A leucine on a loop of a bacterial polyketide cyclase offers its greasy side chain beside a stretch of β-strand. This patch is the target for a 73-residue minibinder. Every structure and every effect on binding described here is predicted by computation, not measured.

Target sequence: MRFESSIEINGPVKKVWELIDKLEEWPQWMPSIKKIERVSKGPLVVGSQLSVTAKVSGLTVTLLMTVTEFVPEKAVVMNGKALGTNLTRFYNLEPVNGKTKVTIGGDVSGALALMACRGGRKVSAEIAQAAKKKVEESA

Starting binder sequence: SEIEEIEEAIDRGDYVAALKKAARYLKKRGNHELARSVEWQLEANKDSDPDEPIVRFFLKVLARQVLKQIRAN

Here is the predicted structure of the unmutated complex.
């Protein structure tokens, strides 16, 4: 079950990427992300594992997430699997006429798919708005 | 049995008790990855009201999923 939210940010894609590519700093500005910690050692690359704690619709959940895509100025994708549920989270950037279209969302399947999809859509919209505010404040 | 104790807790709607019992069982059996996942959710919601409808539904689904995985092994 796929969910996503898009927003247009008044800033170049490089500036938006500079905010997004620092995954461990996400709790500082993403309202629903409470904590991110490295579980694997070494540089942040495809295959890196992170413990992500999020508050979604009155629930706090902690998932082990693996980075599956990390493409500068274009994409971050992470996959997690726990307790009968599979979750993909994606953060995509697209340059549009000197601005940046940011699409944030995921795909969820398994036992909690309906609840996770509804909560994930809301969280994705909140993160997209927070990214827009953060980038545009520094302009 | 320990599995019957988990099932009985689920049947009476005490999903926190069921999850605590399941985590202990999983650690005894060496399934530390699944036990960690259960313990992470218990810790994340330790201050939540377990009878609040969204929390209760979440805990119920988790307890049933963990029991299913225990029985599959």
């Amino acid at each position: 079950m796929r969910f996503e939210s898009s927003i247009e940010i008044n800033g170049p894609v490089k500036k938006v990427w500079e905010l997004i590519d620092k995954l461990e700093e996400w709790p500082q500005w993403m309202p629903s992300i409470k904590k991110i910690e490295r579980v694997s050692k070494g540089p942040l690359v495809v295959g890196s594992q992170l413990s992500v704690t999020a508050k979604v619709s009155g629930l706090t959940v902690t998932l082990l997430m693996t980075v599956t895509e990390f493409v500068p100025e274009k994409a971050v994708v992470m996959n997690g699997k726990a307790l009968g549920t599979n979750l993909t989270r994606f953060y995509n950037l697209e340059p549009v006429n000197g601005k940046t279209k940011v699409t944030i969302g995921g795909d969820v399947s398994g036992a909690l798919a309906l609840m996770a999809c509804r909560g994930g859509r809301k969280v994705s919209a909140e993160i997209a708005q927070a990214a827009k505010k953060k980038v545009e404040e520094s302009a | 049995s320990e599995i019957e104790e988990i099932e009985e807790a689920i049947d009476r709607g005490d999903y926190v008790a069921a999850l605590k019992k399941a985590a202990r069982y999983l650690k005894k059996r060496g399934n530390h990855e699944l036990a960690r996942s259960v313990e992470w959710q218990l810790e994340a919601n330790k201050d939540s009201d377990p009878d609040e409808p969204i929390v209760r539904f979440f805990l119920k689904v988790l307890a049933r999923q963990v029991l299913k995985q225990i029985r599959a092994n």

The leucine is target L83, and the binder meets it and its surroundings with helices 3 and 4. Each variant is made from the best design so far, called the parent, and compared with it. Mutations are always in the binder.

Q: Binder V38, in helix 3, only grazes target L83. Is V38F predicted to be deleterious to binding?

A: No, it is neutral, and the parent stays. F38 rests against the leucine and binder N45 gains packing on target T60, but binder S37 and V61 lose contact with target L83 and A111, respectively. The gains and losses may cancel.

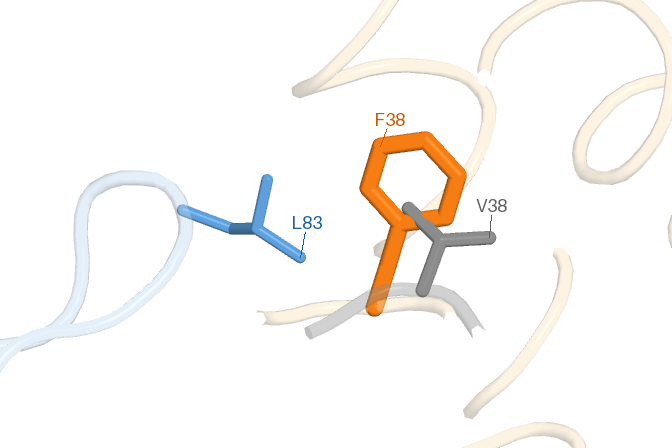
V38F beside target L83, with the old side chain in gray, the new one in orange and the target residue in blue. The close-ups each come from a single predicted structure, whose polar contacts are dashed; the text follows the consensus of the predictions, so the two can differ.

Q: Binder Q65, in helix 4, lies against target L83 and A111. Is the binder expected to bind better with Q65E?

A: No, about the same, so the mutation is dropped. E65 keeps both contacts and adds target G84. Glutamate has nearly the shape of glutamine, and its charge seems to matter little here.

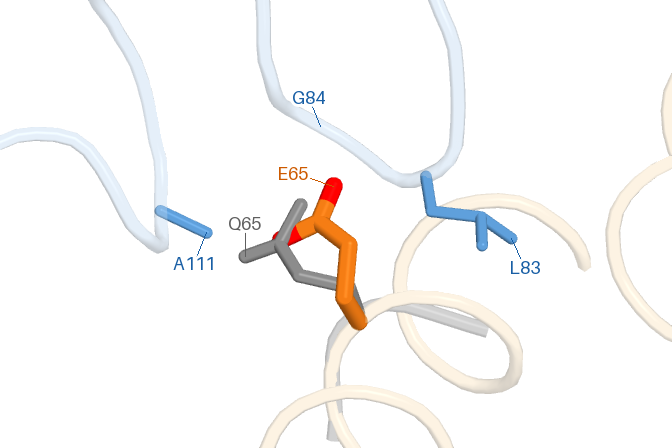
Q65E with target L83, G84 and A111.

Q: Binder V61, in helix 4, contacts target A111 and L112. Would the V61F variant be expected to lose grip on the target?

A: No, its predicted grip tightens, and it becomes the parent. F61 contacts target L112 but no longer packs against A111, while binder S37, I54 and F58 lose their packing with target L83, L59 and L112, respectively. A broad ring may cover the hydrophobic loop better than valine, though the contacts alone do not explain the gain.

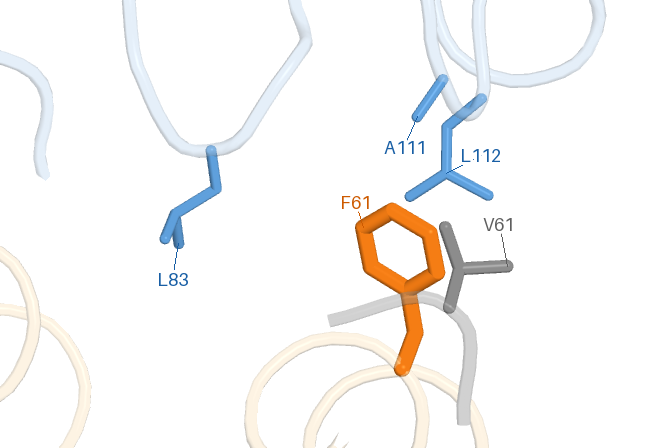
V61F with target L83, A111 and L112.

Q: Binder A44, in helix 3, sits against target T60. Is it correct to say that the A44Y variant outperforms the parent in predicted binding?

A: Incorrect; it underperforms by a wide margin and is discarded. No reliable bound arrangement emerges. The helix probably passes so close to the target strand that a methyl group fits where a tyrosine ring cannot.

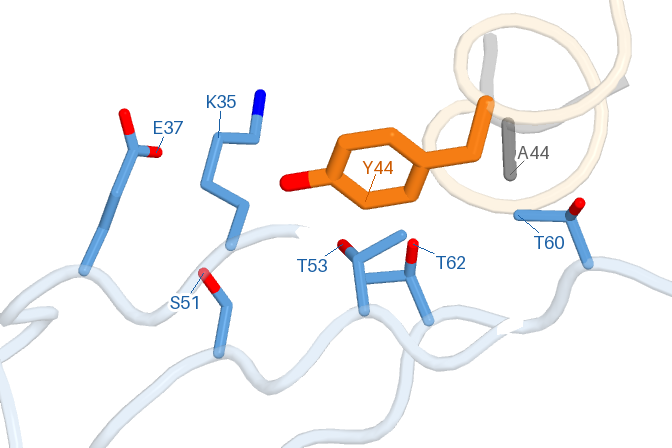
A44Y laid onto the parent's pose, with target residues including T53, T60 and T62.

Q: Binder R36, in helix 3, just brushes target V39 and L64. Is R36N deleterious to modelled binding?

A: Yes, deleterious, so arginine stays. The variant cannot be placed on the target with confidence, which such light contacts do not explain. Asparagine is a poorer helix former than arginine and might unsettle helix 3.

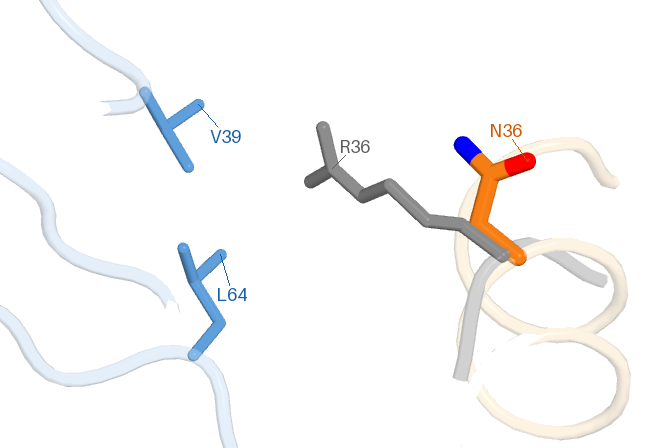
R36N with target V39 and L64.

Q: Binder S37, in helix 3, now makes only glancing contact with target A82 and L83. Does S37D give better predicted binding?

A: Yes, better, and S37D joins V61F in the parent. D37 only skims target A82, while binder A44 gains a contact with target V61. The helix may settle a little differently along the strand, but the contacts give no clear reason to prefer aspartate.

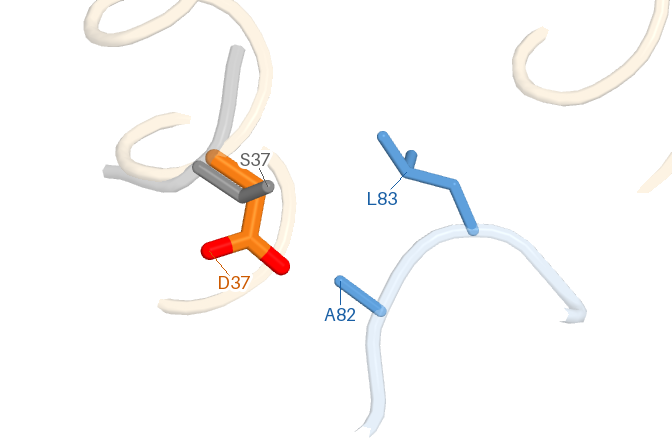
S37D with target A82 and L83.

Q: Binder A44 contacts target T60 and V61. In helix 4, binder I54 grazes target S57, G58, L59 and M115, and binder F57 leans on that methionine. Would an A44L/I54V/F57R variant lose grip?

A: Yes, its predicted grip loosens greatly, and the parent is kept. The complex has no dependable modelled geometry. Crowding at position 44 would agree with the tyrosine result, but shortening I54 or replacing an aromatic ring with a charged group could also contribute.

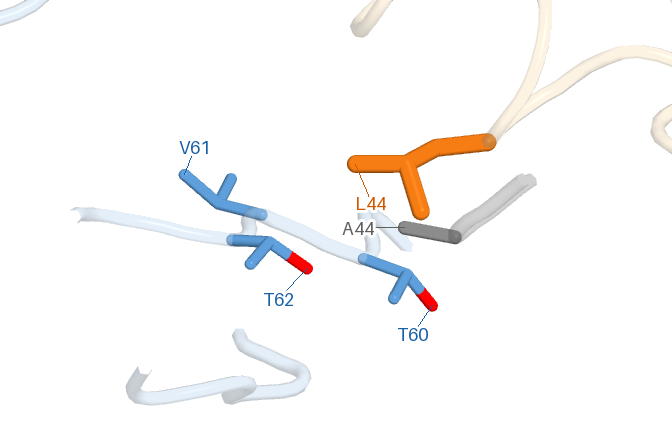
A44L with target T60, V61 and T62.

Q: In the present parent, binder V38 has no consistent contact with the target. Is it correct to say that a V38F variant outperforms this parent in computed binding?

A: Correct; it outperforms the parent, and V38F is carried forward. F38 again reaches target L83. Binder D37, I54 and Q65 gain packing on target A82, L59 and L83, respectively, although binder A44 loses target V61. The same mutation is neutral in the starting design, so its value apparently depends on V61F, S37D or both.

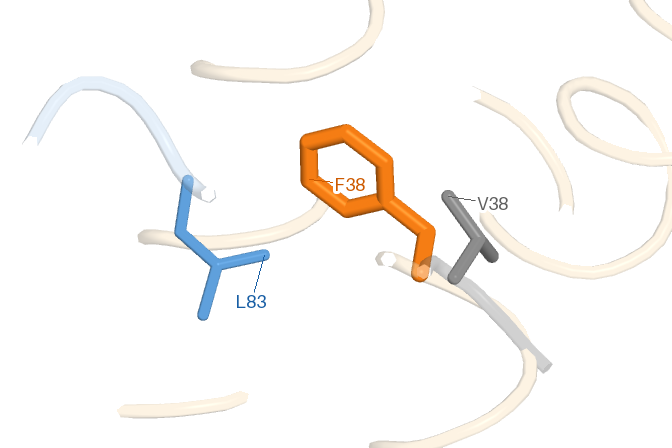
V38F and target L83.

Q: Binder W40, in helix 3, spreads across target S51, T62, L63 and L64. Is W40V predicted to be deleterious to binding?

A: Yes, severely so, and tryptophan stays. V40 reaches only target T62. Binder D37 loses target A82, and binder Q41 and Q65 lose target L83. New contacts from binder V55 to target L59 and from binder F58 to target L83 do not compensate. A small branched side chain probably cannot replace the broad indole surface lying across the strands.

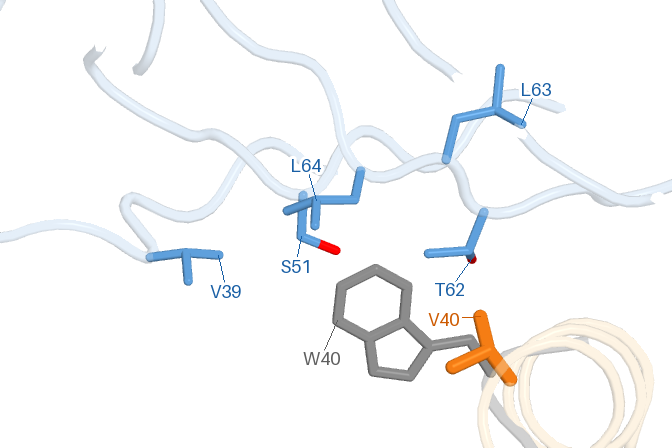
W40V with target V39, S51, T62, L63 and L64.

Q: Binder R29, in helix 2, has no lasting target contact. In helix 4, binder V55 brushes target G58 and L59, and binder Q65 rests on target L83 and G84. Is the binder expected to bind better with R29K/V55I/Q65E?

A: Yes, better, and all three mutations enter the parent. The contacts at each position are unchanged, leaving the gain unexplained. Q65E alone is neutral in the starting design, but that is a different background, so none of the three can be credited or ruled out.

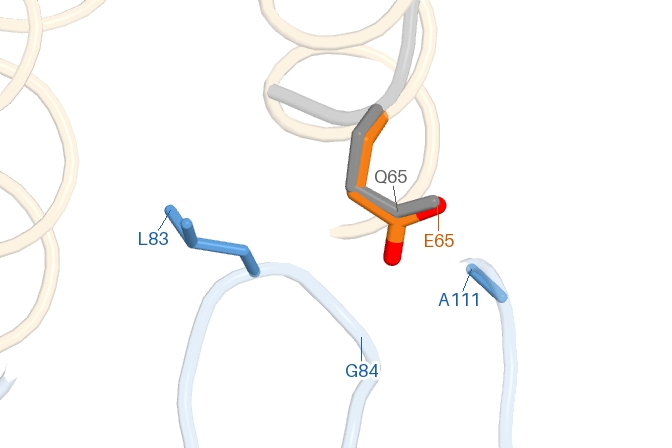
Q65E beside target L83, G84 and A111.

Q: Binder N45, in helix 3, lies against target T60 and hydrogen-bonds to its backbone. If the N45H variant were made, would it lose grip?

A: Yes, its grip is predicted to loosen, so asparagine is retained. H45 preserves both the hydrogen bond and the packing, so no lost contact accounts for the result. The bulkier ring may make that bond with less favorable geometry.

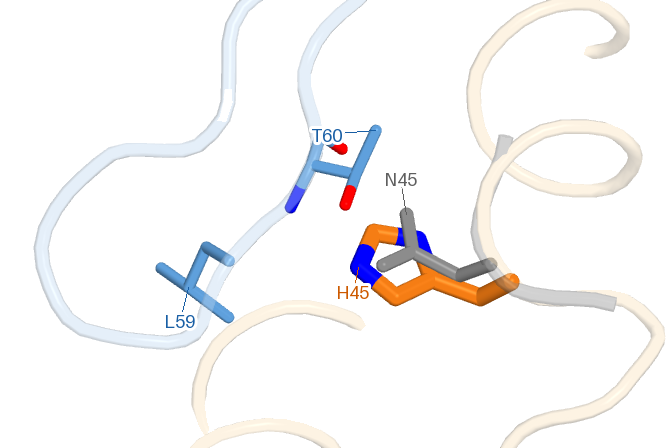
N45H with target L59 and T60.

Q: Binder F58, in helix 4, presses against target L59 and V61. Is it correct to say that the F58I variant outperforms the parent in predicted binding?

A: Incorrect; it falls far short and is set aside. Its placement on the target is uncertain. Isoleucine is also hydrophobic, which suggests that this patch needs the reach or flat shape of the ring as well as its nonpolar character.

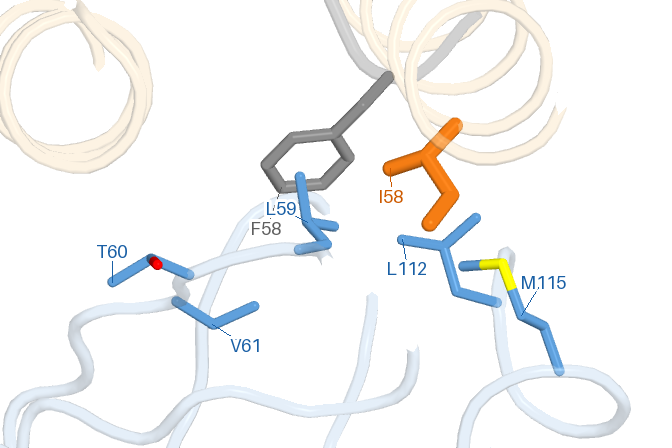
F58I with target L59, T60, V61, L112 and M115.

Q: Binder L62, in helix 4, meets target L83. Is L62M deleterious to computed binding?

A: Yes, deleterious, and the parent stands. M62 still touches target L83, and binder F58 now does too, so the contacts do not reveal the cause. Flexible methionine may cost more to hold in place than leucine, or fit less snugly.

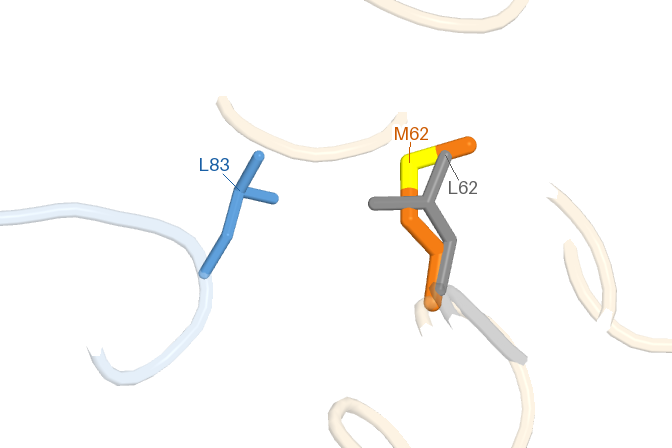
L62M beside target L83.

Q: The methyl group of binder A44 still rests on target T60. Does the binder show better predicted binding with A44Q?

A: No, far worse, and alanine stays. No trustworthy bound structure results. Flexible, polar glutamine fares like aromatic tyrosine and like the combination containing leucine, pointing to size as the likely shared problem.

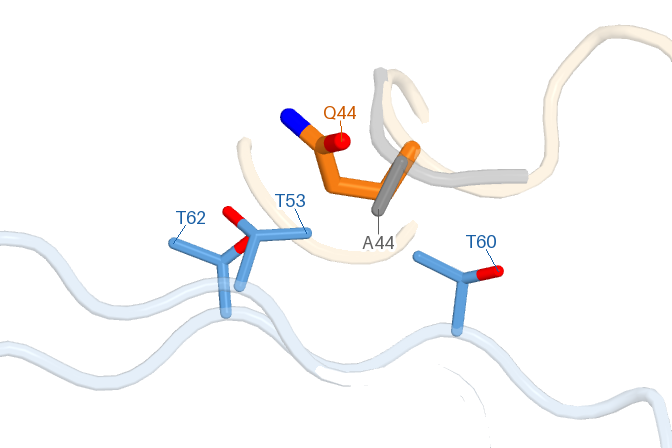
A44Q with target T53, T60 and T62.

Q: Binder Q41, in helix 3, hydrogen-bonds to the backbone of target T62 and touches target L83. Binder I54 contacts target L59, and binder F61 covers target A111 and L112. Would a Q41N/I54P/F61V variant lose grip?

A: Yes, its modelled grip loosens sharply, and it is not kept. N41 retains the hydrogen bond but packs against target T62 instead of L83, P54 only grazes target S57 and L59, and binder V61 keeps both of the ring's partners. Binder F58 gains target L112 and M115, while binder W40 loses target L63. Undoing the favorable V61F plausibly hurts, as might a shorter amide or a proline in helix 4, but their effects cannot be separated.

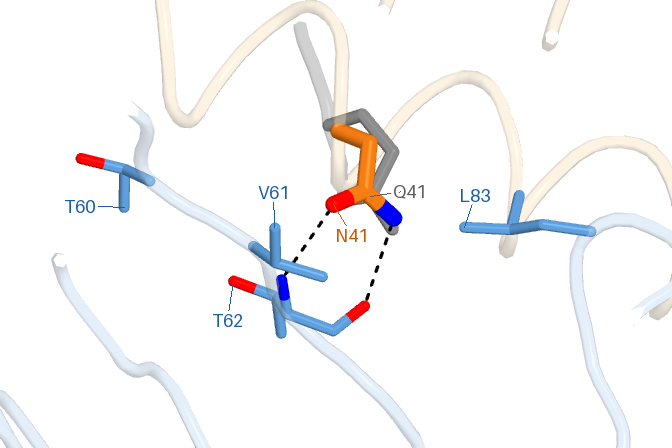
Q41N with target T60, V61, T62 and L83.

Q: Binder D37 sits against target A82, binder Q41 bonds to the target T62 backbone and touches L83, and the binder's terminal N73 makes no regular target contact. Is it correct to say that the D37L/Q41E/N73D variant outperforms the parent in predicted binding?

A: Incorrect; it underperforms heavily, and the parent remains. It finds no convincing position on the target. Unlike glutamine, a charged glutamate side chain cannot donate a hydrogen bond, so the link to the target backbone may be lost. Removing the favorable D37 is another candidate, and no mutation is tested alone here.

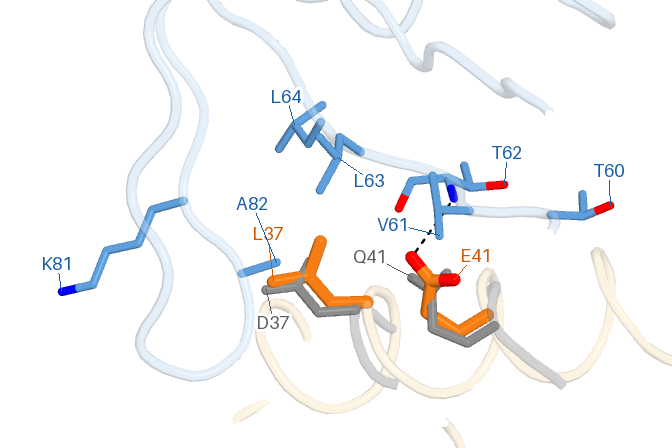
Q41E and D37L with target residues including T62, K81 and A82.

The best design overall carries R29K/S37D/V38F/V55I/V61F/Q65E. It is predicted to bind far better than the starting design, and its interface is modelled with confidence.

Final binder sequence: SEIEEIEEAIDRGDYVAALKKAARYLKKKGNHELARDFEWQLEANKDSDPDEPIIRFFLKFLAREVLKQIRAN

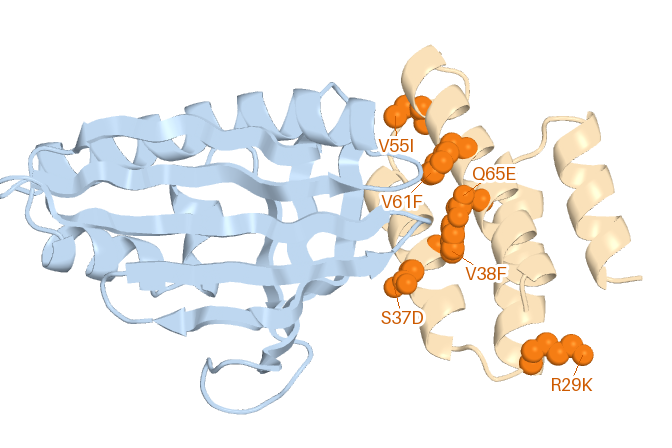
The final complex, with the target in pale blue, the binder in pale orange and the side chains that differ from the start as orange spheres.

Against this target, the predictions favor a helix lying close along the strand that runs from target L59 to L64. On that helix they favor a broad aromatic at binder W40, a very small residue at A44, and amides at Q41 and N45 that hydrogen-bond to the backbone of target T62 and T60. Aspartate is preferred to serine at binder position 37, beside target A82.

Around this strip, the predictions favor hydrophobic cover. Binder F38 and L62 meet target L83, with binder E65 alongside; binder I54 and F58 cover target L59, with F58 extending to target V61; and binder F61 lies on target A111 and L112.

The predictions argue against enlarging binder A44, trading the rings of W40 or F58 for smaller branched side chains, or introducing R36N. They also disfavor N45H and L62M, even though both keep the contacts of the residues they replace.